# Redesigning a minibinder against a winged helix-turn-helix protein

Our target is a winged helix-turn-helix domain-containing protein from Pseudomonadota: MGNSKQSKCYNISLTAQRSRILSWLSEGKTLTTFQARNKLEIMHPSGRVLELRQRGWNIKTDWTTELSPEGVAHRVAKYFLAGGRNDA

Our starting binder has 93 residues: MDILNLTKKEFIKYYLTGYMYDVGGELYNMRDKYEKKGKSKKKLVKRFDKFIKLLNKALKAQENNAPKEILIEIASFVYEEFIKLVEEIKKNQ

The target's site spans helical Thr33, Arg37, Ser46, Gly47, Leu50, Arg53 and Gln54, loop residues Met43 and His44, and strands carrying Thr61, Trp63 and His74 through Ala77. The binder meets it mainly with helices 2 and 3.

Every structure and outcome here is computed, with nothing measured in a lab. Each step mutates the incumbent, our best design so far. Mutated residues are always the binder's, and the partners they touch are the target's.

## Step 1: p.Tyr19Arg + p.Met20Leu + p.Gly25Glu

We begin in helix 2, where Tyr19 rests against His44, Met20 has no steady partner, and Gly25 grazes Trp63 and Arg75. As a result of these mutations, much predicted affinity is lost. No reliable pose emerges, so we cannot single out a cause.

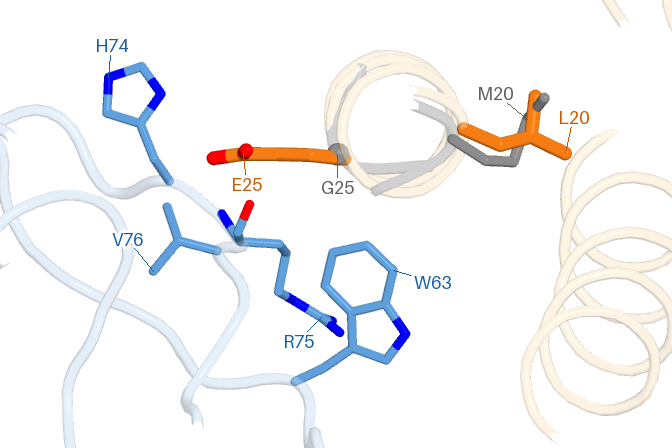
p.Gly25Glu and p.Met20Leu overlaid on the earlier pose near Trp63 and Arg75, with old side chains gray, new ones orange and target residues blue. Only one of the repeated predictions is pictured each time, with dashes for its possible hydrogen bonds; the text follows the consensus of the predictions, so the two can differ.

## Step 2: p.Gly24Tyr + p.Gly25Asp + p.Gln62Trp

Both glycines skim Trp63, Gly25 also Arg75, while Gln62 in helix 3 leans on Leu50. It would seem that this trio leaves predicted affinity far lower. The binder's placement becomes uncertain, perhaps because two large rings crowd the interface.

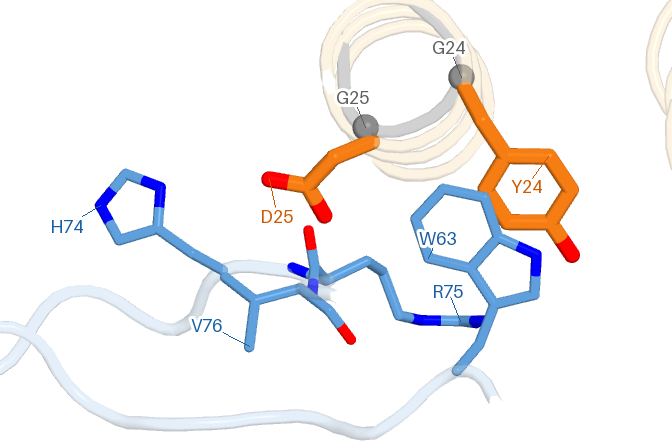
p.Gly25Asp and p.Gly24Tyr overlaid on the earlier pose near Trp63 and Arg75.

## Step 3: p.Asp22Glu + p.Asn29Asp

In helix 2, Asp22 forms a salt bridge with Arg37, and Asn29 brushes Ala73, His74 and Arg75. Introduce this pair and what you get is a steep decline in predicted binding. Both changes look modest, and without a trustworthy pose the loss goes unexplained.

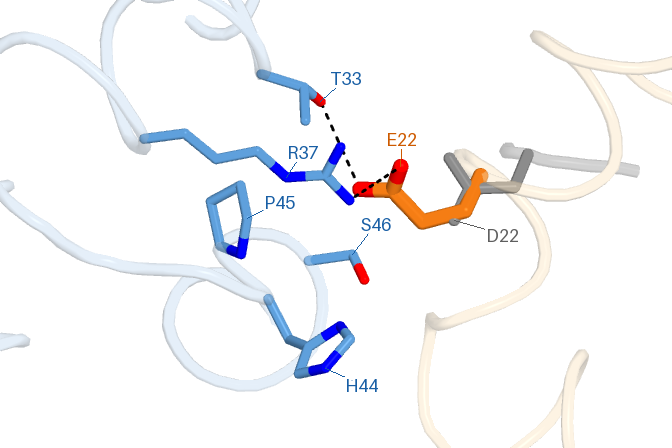
p.Asp22Glu with the target's Arg37 and His44.

## Step 4: p.Thr17Ser + p.Lys60Asn + p.Asn64Gln

These contacts are all faint: Thr17 in helix 1 with Gly47 and Leu50, and, in helix 3, Lys60 with Thr61 and Asn64 with the target's Lys60. With these mutations, predicted affinity falls sharply. No dependable pose remains, and such light contacts offer little explanation.

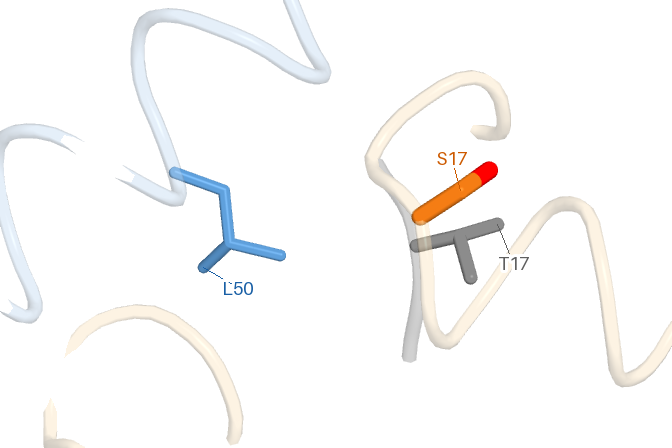
p.Thr17Ser beside the target's Leu50.

## Step 5: p.Tyr19Arg + p.Asp22Glu + p.Gly25Glu + p.Ile74Val

We still have the starting design: Tyr19 on His44, Asp22 paired with Arg37, and Gly25 near Trp63 and Arg75. Ile74, in helix 4, has no steady partner. It would seem that these four leave predicted affinity higher, giving us a new incumbent.

Arg19 still lies against His44, Glu22 trades the salt bridge for a hydrogen bond to His44, and Val74 remains uninvolved. Glu25 packs against Thr33, Trp63 and Val76, hydrogen-bonding to Thr33 and the Ala77 backbone. It plausibly fills space that glycine left empty and anchors its tip there. Yet Arg19 and Glu25 also appeared in step 1, so their company matters.

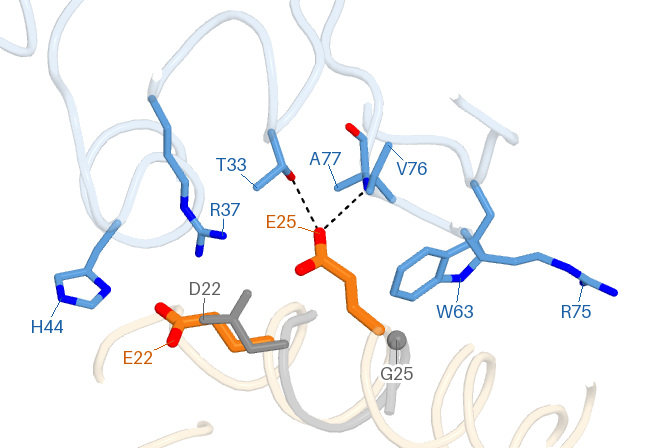
p.Gly25Glu and p.Asp22Glu among the target's Thr33, His44, Trp63 and Ala77.

## Step 6: p.Glu63Asp + p.Asn65Leu

Glu63 in helix 3 packs and forms salt bridges with the target's Arg53 and Lys60, while Asn65, in the following loop, grazes Arg53. Make both changes and you get much weaker predicted binding. A shorter acid might reach its partners less easily, but we have no credible pose to check.

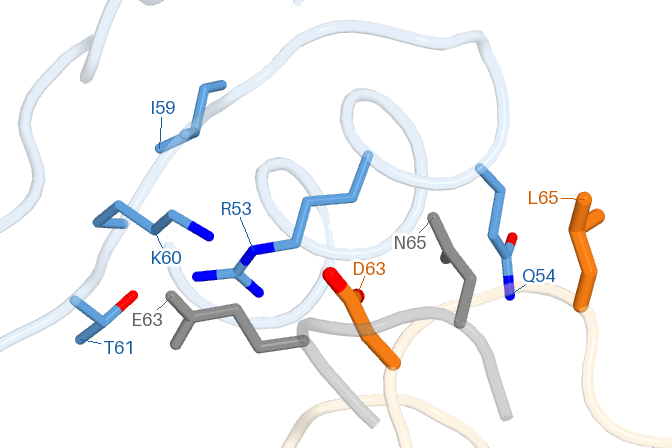
p.Glu63Asp and p.Asn65Leu overlaid on the earlier pose near Arg53 and Gln54.

## Step 7: p.Arg19Tyr + p.Glu63Asp + p.Asn64Trp

Arg19 sits on His44, Glu63 bridges the target's Arg53 and Lys60, and Asn64 skims that same lysine. As a result of these mutations, a great deal of predicted affinity is lost. The pose is unresolved; tryptophan's bulk is one possible cause among several.

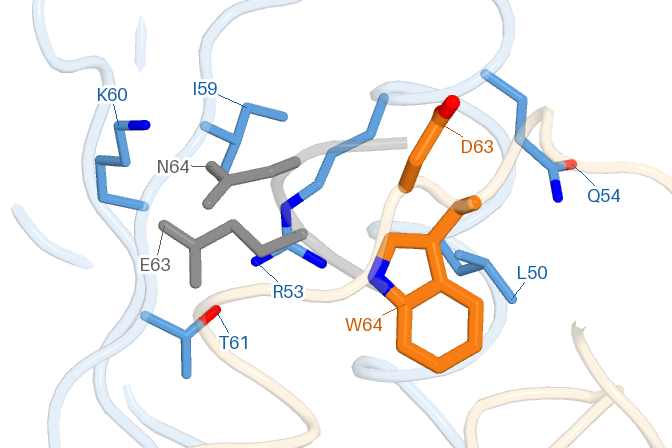
p.Glu63Asp and p.Asn64Trp overlaid on the earlier pose near the target's Arg53 and Lys60.

## Step 8: p.Glu25Asn + p.Tyr28Glu

Glu25 holds its hydrogen bonds to Thr33 and Ala77, and Tyr28, a turn along helix 2, lies against Trp63 and Arg75. This pair would seem to leave predicted affinity far lower, with no settled pose. Shortening one side chain and removing the other's ring probably strips packing from Trp63.

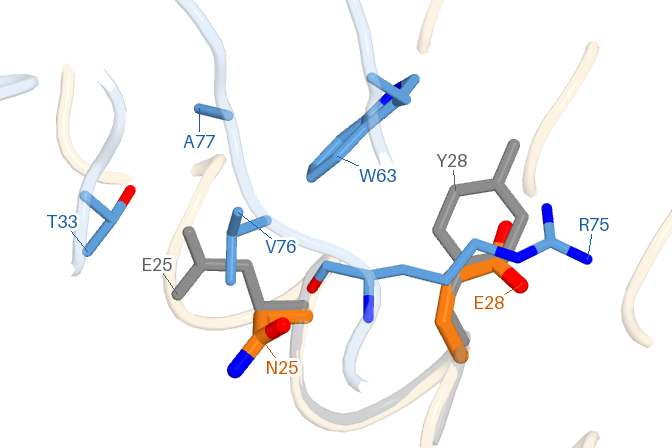
p.Glu25Asn and p.Tyr28Glu overlaid on the earlier pose near Thr33, Trp63 and Arg75.

## Step 9: p.Arg19Ile + p.Glu22Phe + p.Arg31Lys + p.Glu63Met

Arg19 and Glu22 engage His44, Arg31 in helix 2 sits near the like-charged Arg75, and Glu63 has its two salt bridges. Introduce these four and predicted binding drops steeply. The model cannot place the binder reliably, perhaps because three hydrophobic replacements give up charge and hydrogen bonding against polar partners.

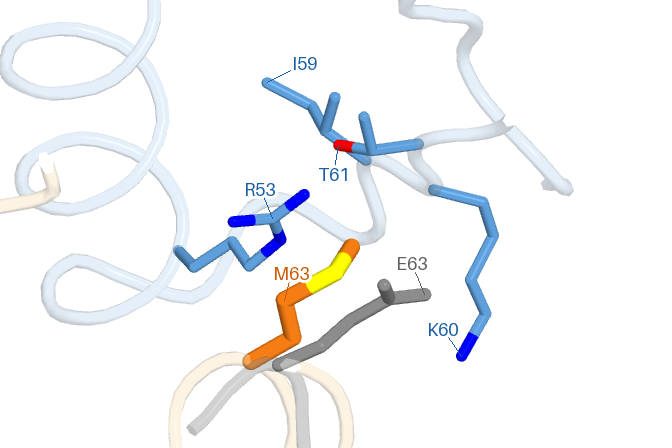
p.Glu63Met overlaid on the earlier pose near the target's Arg53 and Lys60.

## Step 10: p.Arg47Lys + p.Glu63Asp + p.Asn65Leu

Arg47 in helix 3 has no steady partner, Glu63 still bridges the target's Arg53 and Lys60, and Asn65 grazes Arg53. As a result of these mutations, much predicted affinity is gained, and this becomes the incumbent.

Asp63 keeps only the packing and salt bridge with Arg53, and the binder's Tyr21 loses contact with Ala77. Leu65 settles against Arg53 and Gln54, plausibly covering their aliphatic stems. But notice that only Lys47 separates this design from step 6, and it has no steady partner either. The contacts do not explain that reversal.

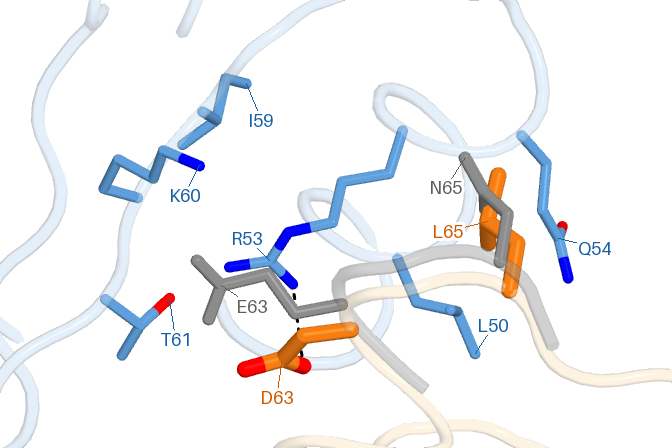
p.Glu63Asp and p.Asn65Leu with the target's Arg53, Gln54 and Lys60.

## Step 11: p.Arg19Gln + p.Glu25Leu

Arg19 rests on His44, while Glu25 both packs and hydrogen-bonds between Thr33 and the strands. It would seem that these mutations leave predicted affinity much lower. No convincing pose appears. Leucine cannot make glutamate's hydrogen bonds, which may matter, though Gln19 could contribute too.

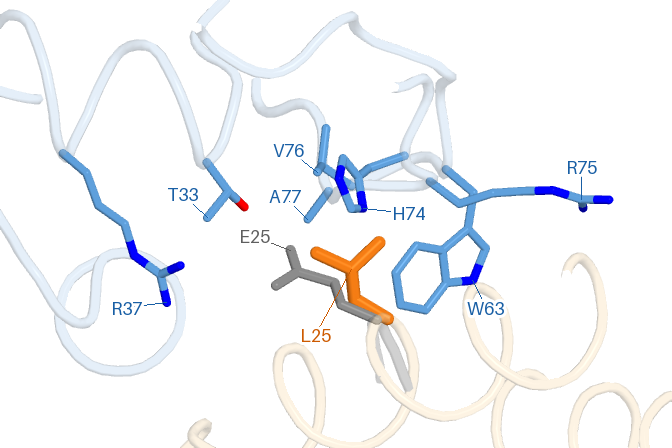
p.Glu25Leu overlaid on the earlier pose near Thr33, Trp63 and Ala77.

## Step 12: p.Thr17Lys + p.Glu22His + p.Asn29Ser + p.Asp32Glu

Thr17 skims Gly47 and Leu50, Glu22 packs and hydrogen-bonds with His44, Asn29 brushes His74, and Asp32 in helix 2 pairs with Arg75. Introduce this set and what you get is a large decline in predicted binding. The pose is uncertain, but adding lysine and removing an acid may suit this arginine-rich site poorly.

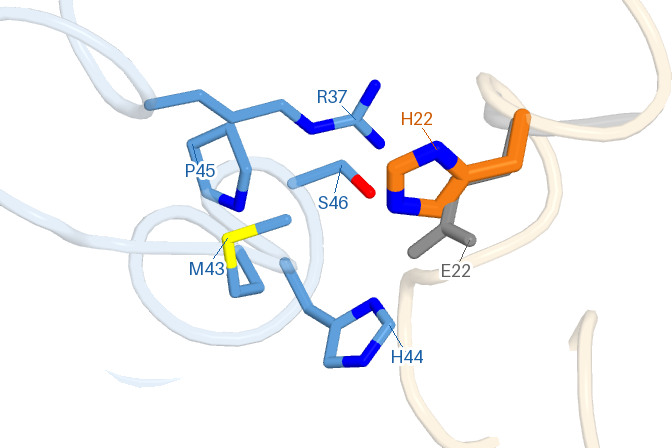
p.Glu22His overlaid on the earlier pose near Arg37 and His44.

## Step 13: p.Thr17Ser + p.Gly24Pro + p.Tyr28Asn + p.Asp32Leu

Thr17 lies lightly by Gly47 and Leu50, and Gly24 by Trp63. Tyr28 covers Trp63 and Arg75, and Asp32 bridges to Arg75. With these mutations, predicted affinity is heavily reduced and no firm pose survives. Proline may distort helix 2, while an aromatic ring and a salt bridge go with the other changes.

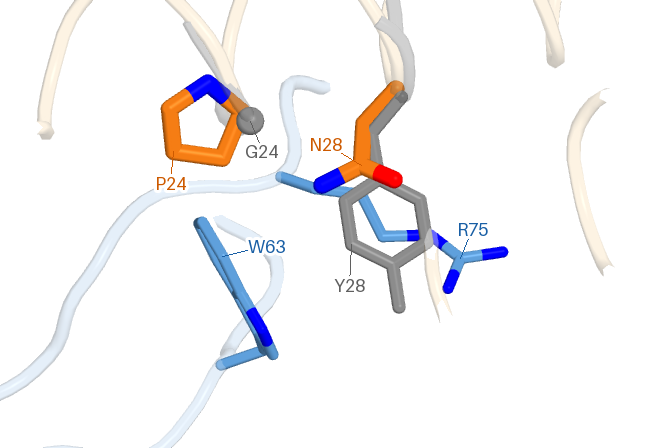
p.Tyr28Asn and p.Gly24Pro overlaid on the earlier pose near Trp63 and Arg75.

## Step 14: p.Glu25Trp + p.Lys60Gln

Glu25 nestles against Thr33, Trp63 and Val76, and the binder's Lys60 just reaches Thr61. This pair would seem to leave predicted affinity far lower. We get no dependable pose; tryptophan may be too large here, and it cannot accept glutamate's hydrogen bonds.

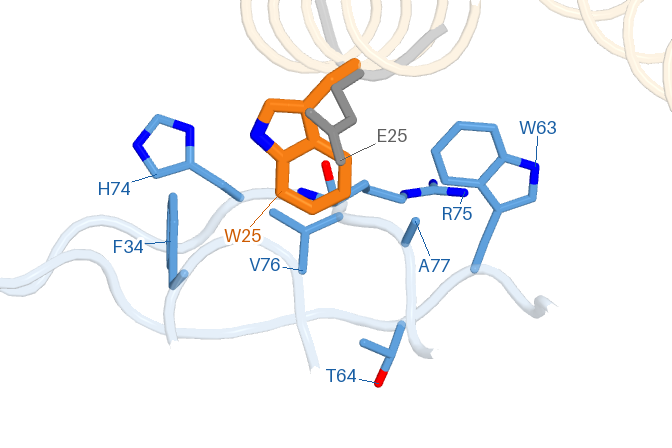
p.Glu25Trp overlaid on the earlier pose near Trp63, Val76 and Ala77.

## Step 15: p.Gly18His + p.Arg19Tyr + p.Tyr21Met + p.Glu25Gln

Gly18, in a loop, hydrogen-bonds through its backbone to Ser46, and Arg19 contacts His44. Tyr21 in helix 2 lies across Ser46, Thr61 and Trp63, while Glu25 bonds to Thr33 and Ala77. Change all four and you get far weaker predicted binding, with no clear pose. Disturbing so many anchors together is the likely cause.

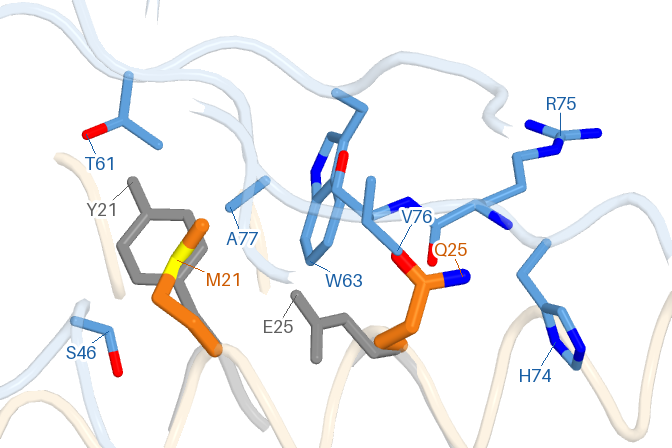
p.Glu25Gln and p.Tyr21Met overlaid on the earlier pose near Ser46, Thr61 and Trp63.

## Step 16: p.Thr17Ile + p.Asn29Asp

Thr17 grazes Gly47 and Leu50, and Asn29 grazes His74. As a result of these mutations, predicted affinity is gained, and both are carried forward.

Ile17 still makes only light contact. Asp29 packs and hydrogen-bonds with His74, and the binder's Tyr21 regains Ala77. A carboxylate plausibly suits that histidine, but Asp29 was also part of the loss in step 3, and neither mutation is tested alone.

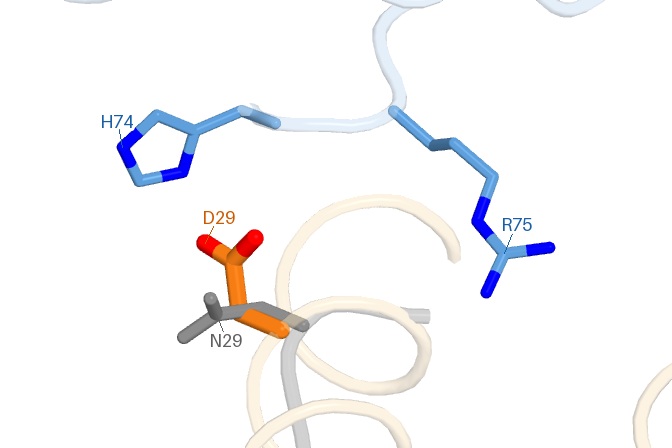
p.Asn29Asp with the target's His74 and Arg75.

## What this target wants

The best design combines steps 5, 10 and 16, and is predicted to bind far better than the start, with a confidently modelled interface: MDILNLTKKEFIKYYLIGRMYEVGEELYDMRDKYEKKGKSKKKLVKKFDKFIKLLNKALKAQDNLAPKEILIEVASFVYEEFIKLVEEIKKNQ

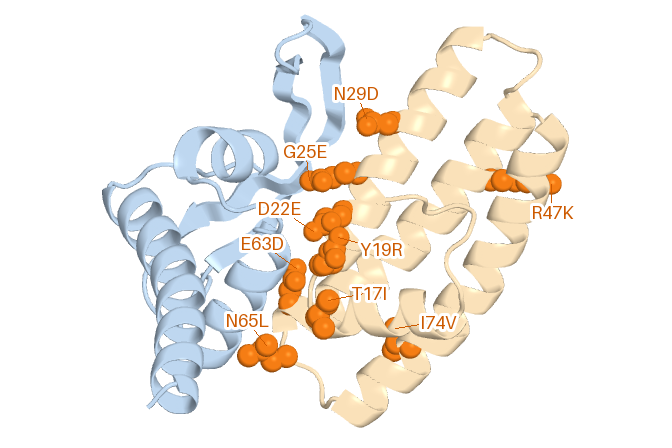
The final complex, with the target pale blue, the binder pale orange and side chains differing from the start as orange spheres.

The predictions favor a helix 2 that mixes aromatic rings with acids. The binder's Tyr21 and Tyr28 pack on the target's Trp63, and Glu25 joins them while hydrogen-bonding to Thr33 and the Ala77 backbone. Asp29 engages the target's His74. In the final model, binder Arg19 and Glu22 both hydrogen-bond to His44, and Glu22 also forms a salt bridge with Arg37. Just before the helix, Gly18 offers its backbone to the target's Ser46 and Gly47.

Along helix 3 and its loop, the favored design has polar Asn56 hydrogen-bonding to the target's Trp63, Gln62 against Leu50, acidic Asp63 paired with Arg53, and hydrophobic Leu65 over Arg53 and Gln54.

The predictions argue against replacing binder Glu25 or either of those tyrosines, putting bulk or proline at position 24, or trading interface acids for hydrophobic residues. Those warnings all come from combined mutations, and several retained mutations lose in other company, so judge each combination as a whole.